Interviewer: What surface does the binder cover on the Ribonuclease P protein component from Paludibacter? Here are the sequences.

Target: MSNTGLSFPKKEHLTGEIRVKRLFTEGQSFLAYPLRVVFLPDEPREIPLQALFSVPKRRFKRANKRNLLKRRMREAFRLHKSSLTGVLSQKALTIDVAFTYVANEPIAFSVIERKMIEALNILKEKAV

Starting nanobody: QVQLVESGGGLVQAGGSLRLSCAASGSISTAVKAGWYRQAPGKQRELVAAIYRSGRIKYADSVKGRFTLSRDNAKNTVYLQMNSLKPEDTAVYYCNVVLLLSYWGQGTQVTVSS

Modelled complex:
């Protein structure tokens, strides 16, 4: 069976200086520790949910640690995003979202996964 | 916190018209989306019409040509003019406005008799 509903292709990555600036200037935030989430709803586009992931240098000085934590967040998102993308398509909306890791220690994938599920549910409640 | 109050629903014979209004307690000029959904008994809530920040309007196929959505930003109100009503238009109609959060009204009943 194909696993295409669980992929995180480049077109779902939030990029672009203008859109990223709008997200952090106009977006609303909430905490699902260790994830700080900033989101901004928008008119429907071809890709209903676009995300970026950040790990601050001040918390983790080594790039390999930051990349590991980014990969954990992306994997959790990839596994659980489909419910939110489905509802966004049904409701004819898009969301730009940023997930920032705000803990000072590496946290296990299972905890990040549970908090990613929580964050995605909060997004459905607040914006859809 | 924005509150939405719908009005204008009621009972009407097939072929008749109704105008729904949705008054918001705050500004809707920056809303990403404003419009109407409906839900008939035993069915899922479906989009009827939405106007986006860009001014683009989307209608459900079943209402195109009969319903007209409009917005008055000065009055913070969204209108749905419903003409040539059919019994299958019978439903509870809900106003929806999306700013940073999505807000919903309590709903107004529209009943179209044959």
């Amino acid at each position: 069976m194909s696993n295409t509903g669980l992929s995180f292709p480049k077109k779902e990555h939030l990029t672009g200086e203008i859109r990223v600036k709008r997200l952090f200037t106009e977006g609303q935030s909430f905490l699902a520790y260790p994830l700080r989430v900033v989101f901004l709803p928008d008119e429907p586009r071809e890709i209903p949910l676009q995300a970026l992931f950040s790990v601050p240098k001040r918390r983790f000085k080594r790039a390999n640690k930051r990349n590991l934590l980014k990969r954990r967040m992306r994997e959790a998102f990839r596994l659980h995003k489909s419910s939110l993308t489905g509802v966004l398509s049904q409701k004819a909306l898009t969301i730009d979202v940023a997930f920032t890791y705000v803990a000072n220690e590496p946290i296990a994938f299972s905890v990040i996964e549970r908090k990613m599920i929580e964050a995605l549910n909060i997004l459905k409640e607040k914006a859809v | 916190q924005v509150q939405l109050v719908e009005s204008g629903g009621g009972l009407v014979q097939a072929g008749g018209s109704l105008r729904l209004s949705c008054a918001a307690s705050g500004s809707i000029s920056t809303a990403v989306k404003a419009g109407w959904y409906r839900q008939a008994p035993g069915k899922q809530r479906e989009l009827v019409a939405a106007i986006y920040r860009s001014g683009r309007i989307k209608y459900a196929d079943s209402v195109k040509g009969r319903f007209t959505l409009s917005r008055d930003n000065a009055k913070n109100t969204v209108y749905l003019q419903m003409n040539s009503l059919k019994p299958e238009d019978t439903a509870v109609y809900y106003c929806n406005v999306v700013l940073l959060l999505s807000y919903w009204g309590q709903g107004t009943q529209v009943t179209v008799s044959s």

Designer: It covers the target's P41 to P44 stretch, the K91 to L93 segment and the tail, K126 to V128. Numbering runs sequentially along each chain, not by an antibody scheme. All structures and outcomes here are computed, so real binding may differ.

Interviewer: The first step is Y52K. The binder's Y52, in CDR2, rests on the target's E43 and P44 and hydrogen-bonds to the A92 backbone. Which is predicted to bind more tightly, the variant or the start?

Designer: The start, by far. The variant has no reliable placement. Lysine could complement E43, but probably cannot replace a flat ring against proline.

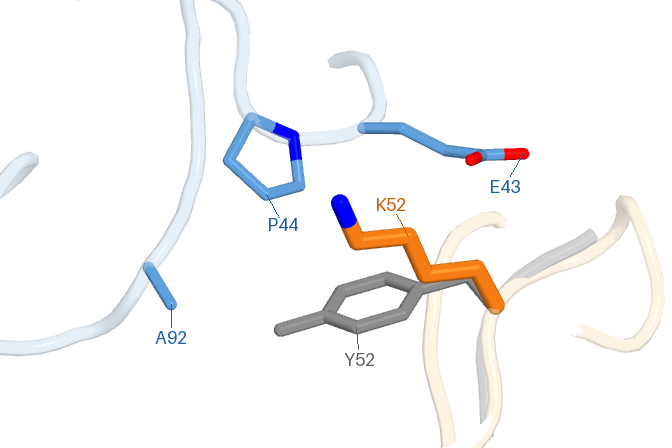
Y52K beside target E43, P44 and A92, with the old side chain gray, the new one orange and target residues blue. Only one of the repeated predictions is pictured each time, with dashes for its possible hydrogen bonds; some don't hold up in repeat predictions, and the text doesn't count them.

Interviewer: In CDR3, L100 grazes the target around Q28 and P41. S102 lies against A127 and V128, hydrogen-bonding to the K126 and V128 backbones. Should L100Y+S102W be avoided?

Designer: Yes, predicted binding drops sharply, with no dependable pose. Either large ring might crowd the interface.

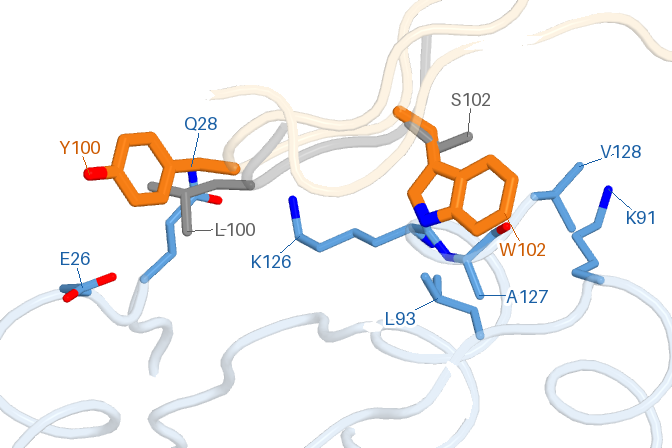
L100Y+S102W with target Q28, L93 and K126 to V128.

Interviewer: Is S102G alone, removing that side chain beside the tail, neutral?

Designer: Yes, in the prediction. The backbone bond to K126 survives, so the lost A127 and V128 contacts seem dispensable.

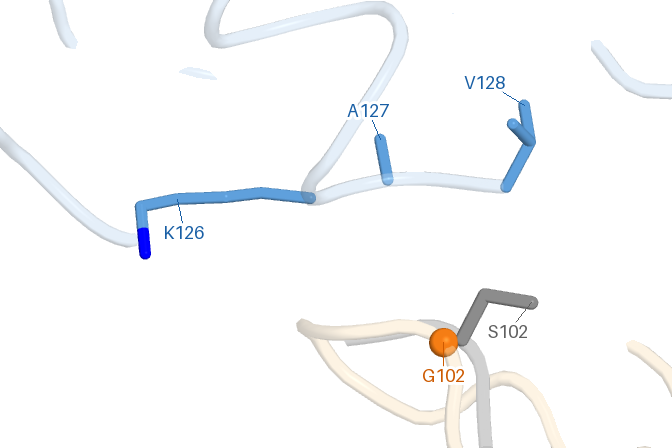
S102G with target K126, A127 and V128.

Interviewer: The binder's S54, in CDR2, hydrogen-bonds to the target's E43 through backbone and side chain. Is binding lost with S54R?

Designer: Yes, predicted binding declines, and the pose becomes uncertain. A short hydroxyl may suit E43 better than a long, positively charged chain.

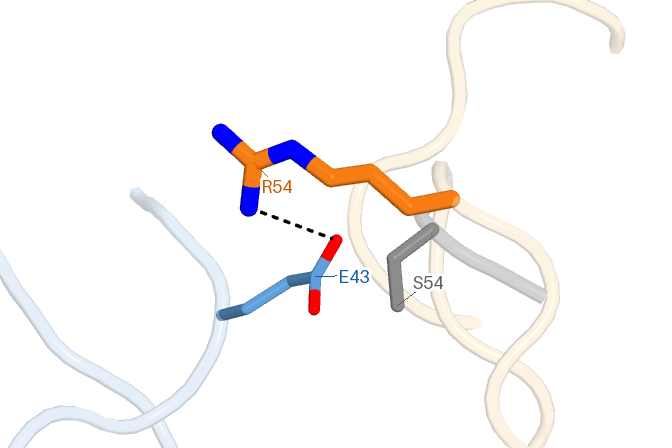
S54R with target E43.

Interviewer: Y52I+R53Y replaces the ring on E43 and P44, plus an arginine that sits near the target's like-charged R22 and bonds to E43 through its backbone. Does the variant or the start bind better?

Designer: The start is strongly favored, and the model cannot place the variant with confidence. Losing the ring may matter, but the replacements cannot be separated.

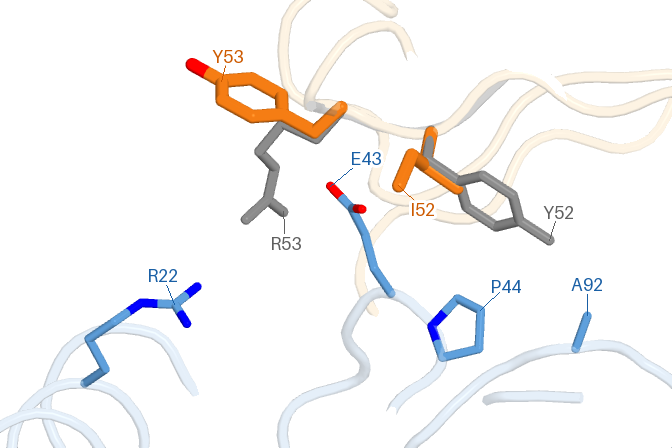
Y52I+R53Y with target R22, E43, P44 and A92.

Interviewer: Should we avoid L100G, removing the leucine that skims the target's E26 to Q28 and F39 to P41?

Designer: No, it boosts predicted binding and becomes the current lead. Glycine only brushes the target, and the binder's R53 loses its backbone bond to E43, so contacts don't explain the gain. Perhaps CDR3 settles more easily.

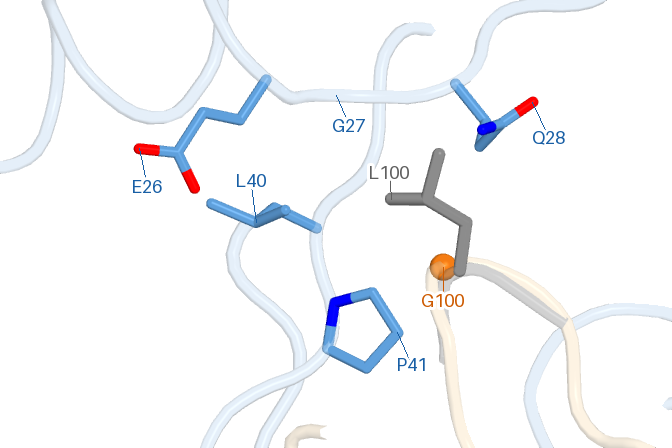
L100G with target E26 to Q28, L40 and P41.

Interviewer: Is S54Y, replacing the serine bonded to E43, neutral on that background?

Designer: No, it's predicted to be detrimental. Tyrosine scarcely reaches E43, and the binder's V98 leaves the target's L93. Again, serine's short reach seems useful.

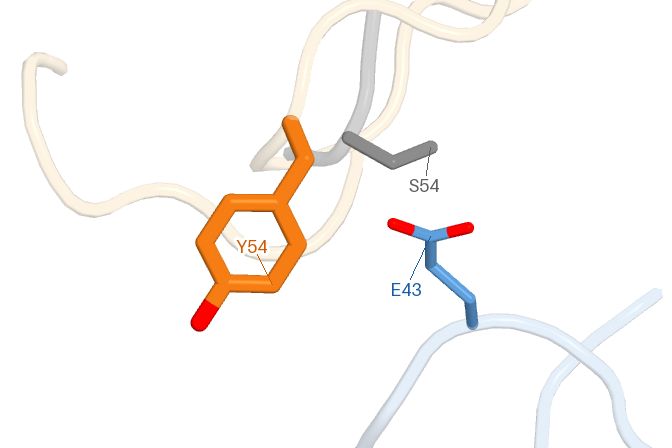
S54Y with target E43.

Interviewer: V32, in CDR1, packs against the target's P41 and D42, while S102 holds the tail. Is binding lost with V32A+S102Y?

Designer: Yes, the predicted loss is large, and no convincing pose emerges. Lost packing at 32, crowding at 102, or both could be responsible.

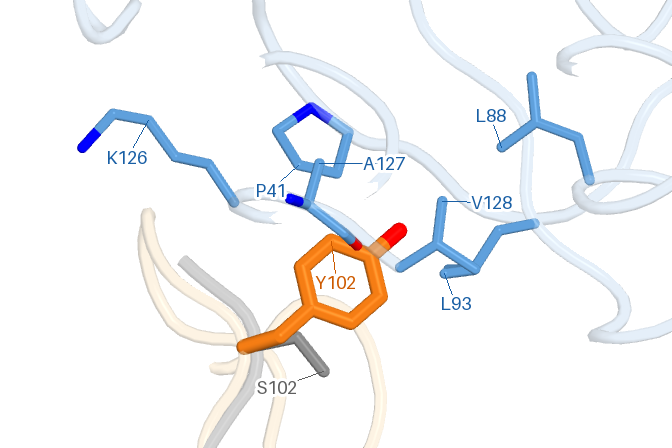
S102Y with target P41, L93 and K126 to V128.

Interviewer: L101Y+S102L replaces the leucine resting on the target's K126 and its tail-binding neighbor. Which binds more tightly, this or the current lead?

Designer: The current lead, the model suggests. The variant's placement is doubtful, possibly because larger side chains disturb the backbone pairing with K126.

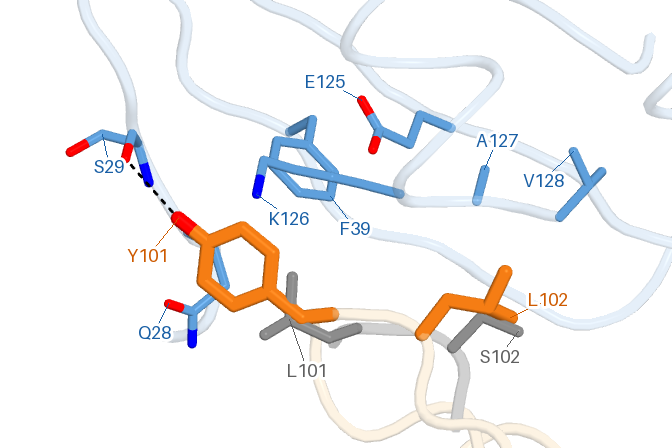
L101Y+S102L with target Q28, F39 and K126 to V128.

Interviewer: The binder's R53 sits near R22, and its R56 now forms a salt bridge with E43. Should R53Q+R56L be avoided?

Designer: Not necessarily; it's predicted to be neutral and isn't carried forward. Q53 makes no lasting contact, and L56 only grazes E43. Relieved repulsion may offset the lost bridge, or neither matters much.

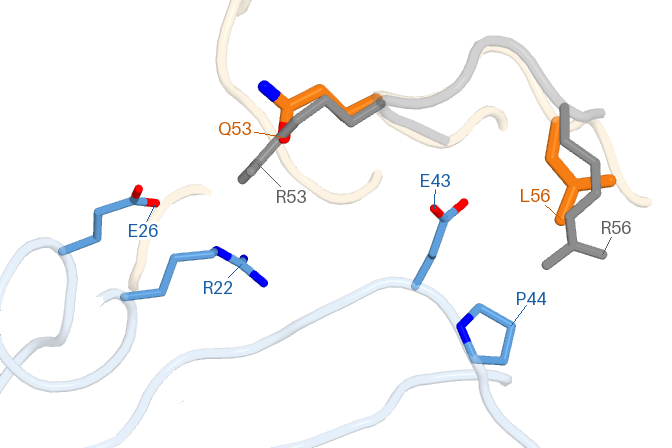
R53Q+R56L with target R22, E43 and P44.

Interviewer: Is R53K+S54R neutral? It replaces the arginine near R22 and the serine bonded to E43.

Designer: No, expected binding weakens. K53 hardly meets E43, while R54 lies against it, keeping only the backbone bond. The binder's V98 leaves L93. This fits the other losses without serine at 54, though K53 may contribute.

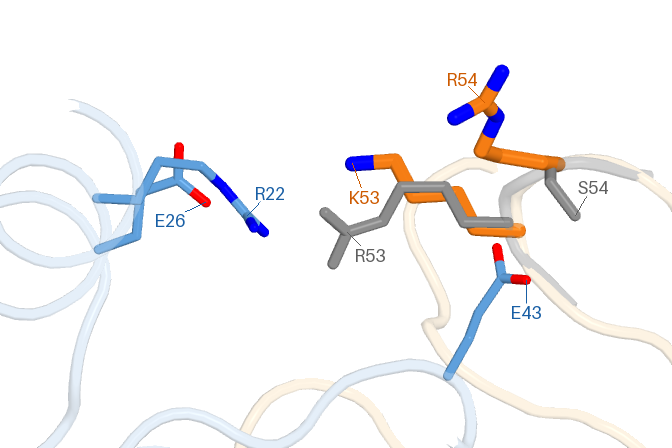
R53K+S54R with target R22, E26 and E43.

Interviewer: K33, in CDR1, bonds to the target's K91 backbone and packs on L93. Y52 covers E43 and P44 and bonds to A92. Is binding lost with K33I+Y52F?

Designer: No, the predicted gain is large, making this the current lead. Both hydrogen bonds go, but I33 still meets L93, and F52 covers E43 and P44. The binder's Q44, N96 and W104 gain hydrogen bonds to the target's Q90, K91 and V128 backbone, respectively, while S54 loses its backbone bond and V98 leaves L93. A less polar center may seat better, though neither replacement earns the credit alone.

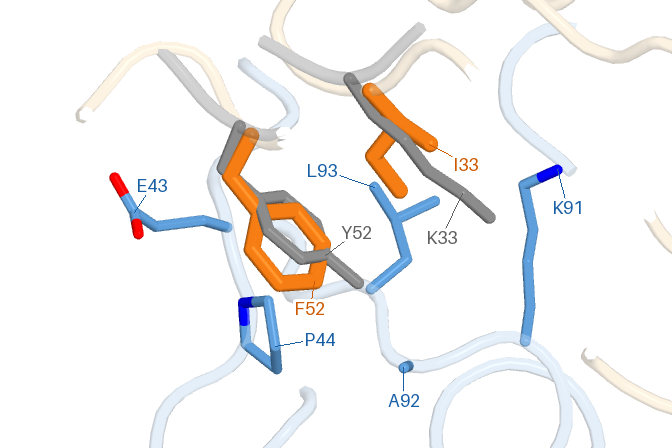
K33I+Y52F with target E43, P44 and K91 to L93.

Interviewer: V32G removes the side chain against P41 and D42. Does the variant or the current lead bind more tightly?

Designer: The current lead, by a wide predicted margin. The variant finds no settled pose, suggesting that valine supplies needed packing or steadies CDR1.

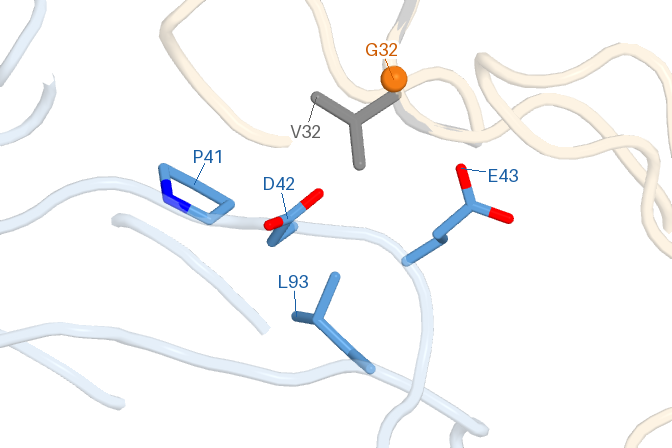
V32G with target P41 to E43 and L93.

Interviewer: I33 rests on the target's L93. Should I33Y be avoided?

Designer: Yes, modelled binding falls steeply. Tyrosine reaches K91 as well as L93, and S54 regains its backbone bond. But the binder's Q44 loses Q90 and its K58 comes off A92, so the ring probably shifts the fit.

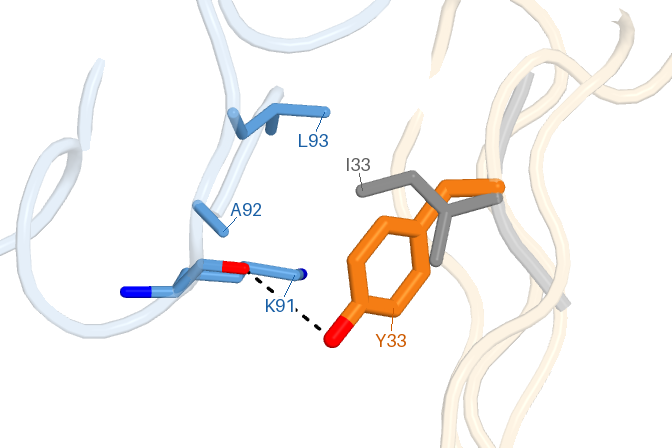
I33Y with target K91, A92 and L93.

Interviewer: Is S102F, replacing only the serine bonded to the tail, neutral?

Designer: No, it's predicted to be very detrimental. The ring touches P41, L93, I95, K126 and A127, but the tail bonds at 102 vanish. The binder's V32 loses P41, I33 loses L93, S54 loses its E43 bond, and R45 approaches the like-charged K91. Bulk here seems to displace the surrounding contacts.

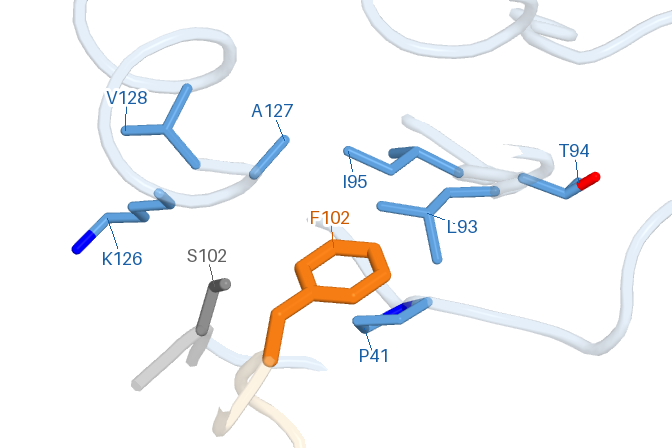
S102F with target P41, L93, I95 and K126 to V128.

Interviewer: Is binding lost with R53Y+S102I, changing the arginine near R22 and the serine on the tail?

Designer: Yes, heavily in the prediction, with no trustworthy pose. Crowding at 102 would fit, but Y53 could share the blame.

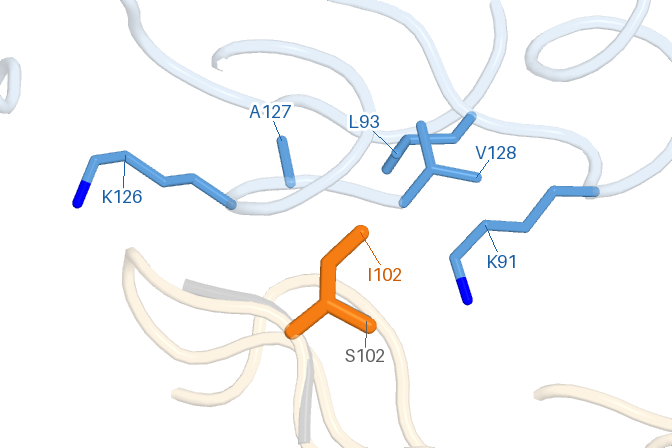
S102I with target K91, L93 and K126 to V128.

Interviewer: L101I+S102R replaces the leucine on K126 and that same serine. Which is tighter, this or the current lead?

Designer: The model greatly prefers the current lead and leaves the variant's position unresolved. Arginine brings bulk and positive charge near target lysines, though isoleucine's part is unknown.

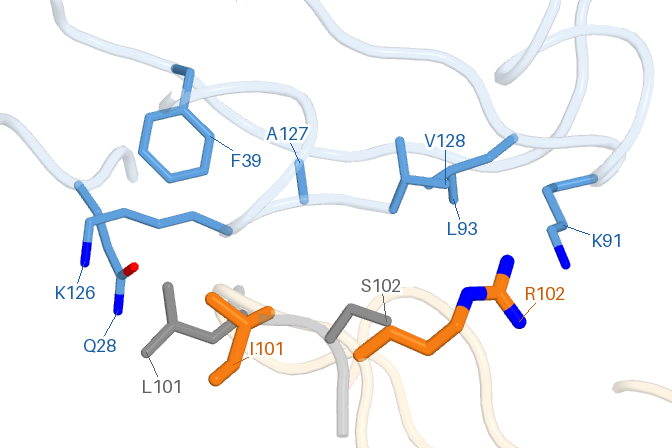
L101I+S102R with target K91, L93 and K126 to V128.

Interviewer: G100 lightly touches the target's Q28, F39 and P41. Should G100D be avoided?

Designer: Yes, predicted binding drops a long way. Aspartate packs against Q28, while the binder's K58 loses A92. Since glycine also beats leucine, this spot may need space or backbone freedom.

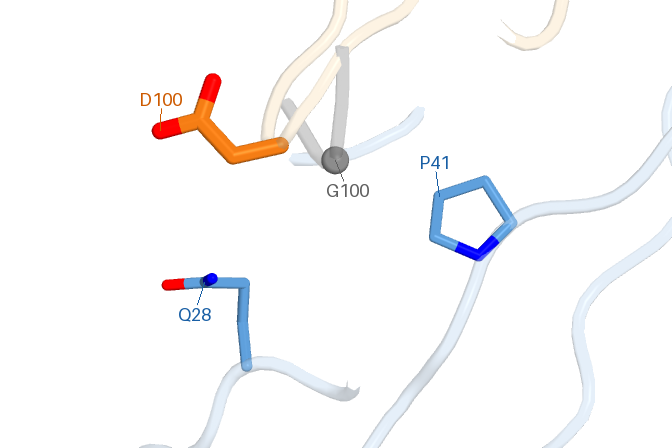
G100D with target Q28 and P41.

Interviewer: Which design comes out best?

Designer: The one carrying K33I+Y52F+L100G, with a confidently modelled interface and far better predicted binding than the start: QVQLVESGGGLVQAGGSLRLSCAASGSISTAVIAGWYRQAPGKQRELVAAIFRSGRIKYADSVKGRFTLSRDNAKNTVYLQMNSLKPEDTAVYYCNVVLGLSYWGQGTQVTVSS

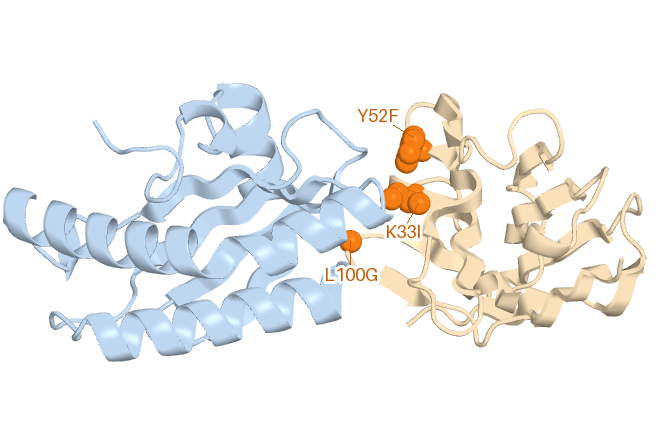
The final complex, with the target pale blue, the binder pale orange and side chains differing from the start as orange spheres.

Interviewer: What does this target want from a binder?

Designer: The predictions favor compact hydrophobic side chains, V32 on the target's P41 and D42 and I33 on L93, together with an aromatic ring at 52 over E43 and P44. They favor serine at 54 for bonding to E43, glycine at 100, and serine or glycine at 102, whose backbone pairs with K126.

The binder's Y37, Q44, N96 and W104 add hydrogen bonds, and K58, V98 and L101 add packing, though none is tested alone. R53 and R56 appear replaceable as a pair.

The predictions argue against glycine at 32, tyrosine at 33, lysine at 52, aspartate at 100, and bulk at 54 or 102. On this surface, a side chain that touches more of the target can still cost contacts elsewhere.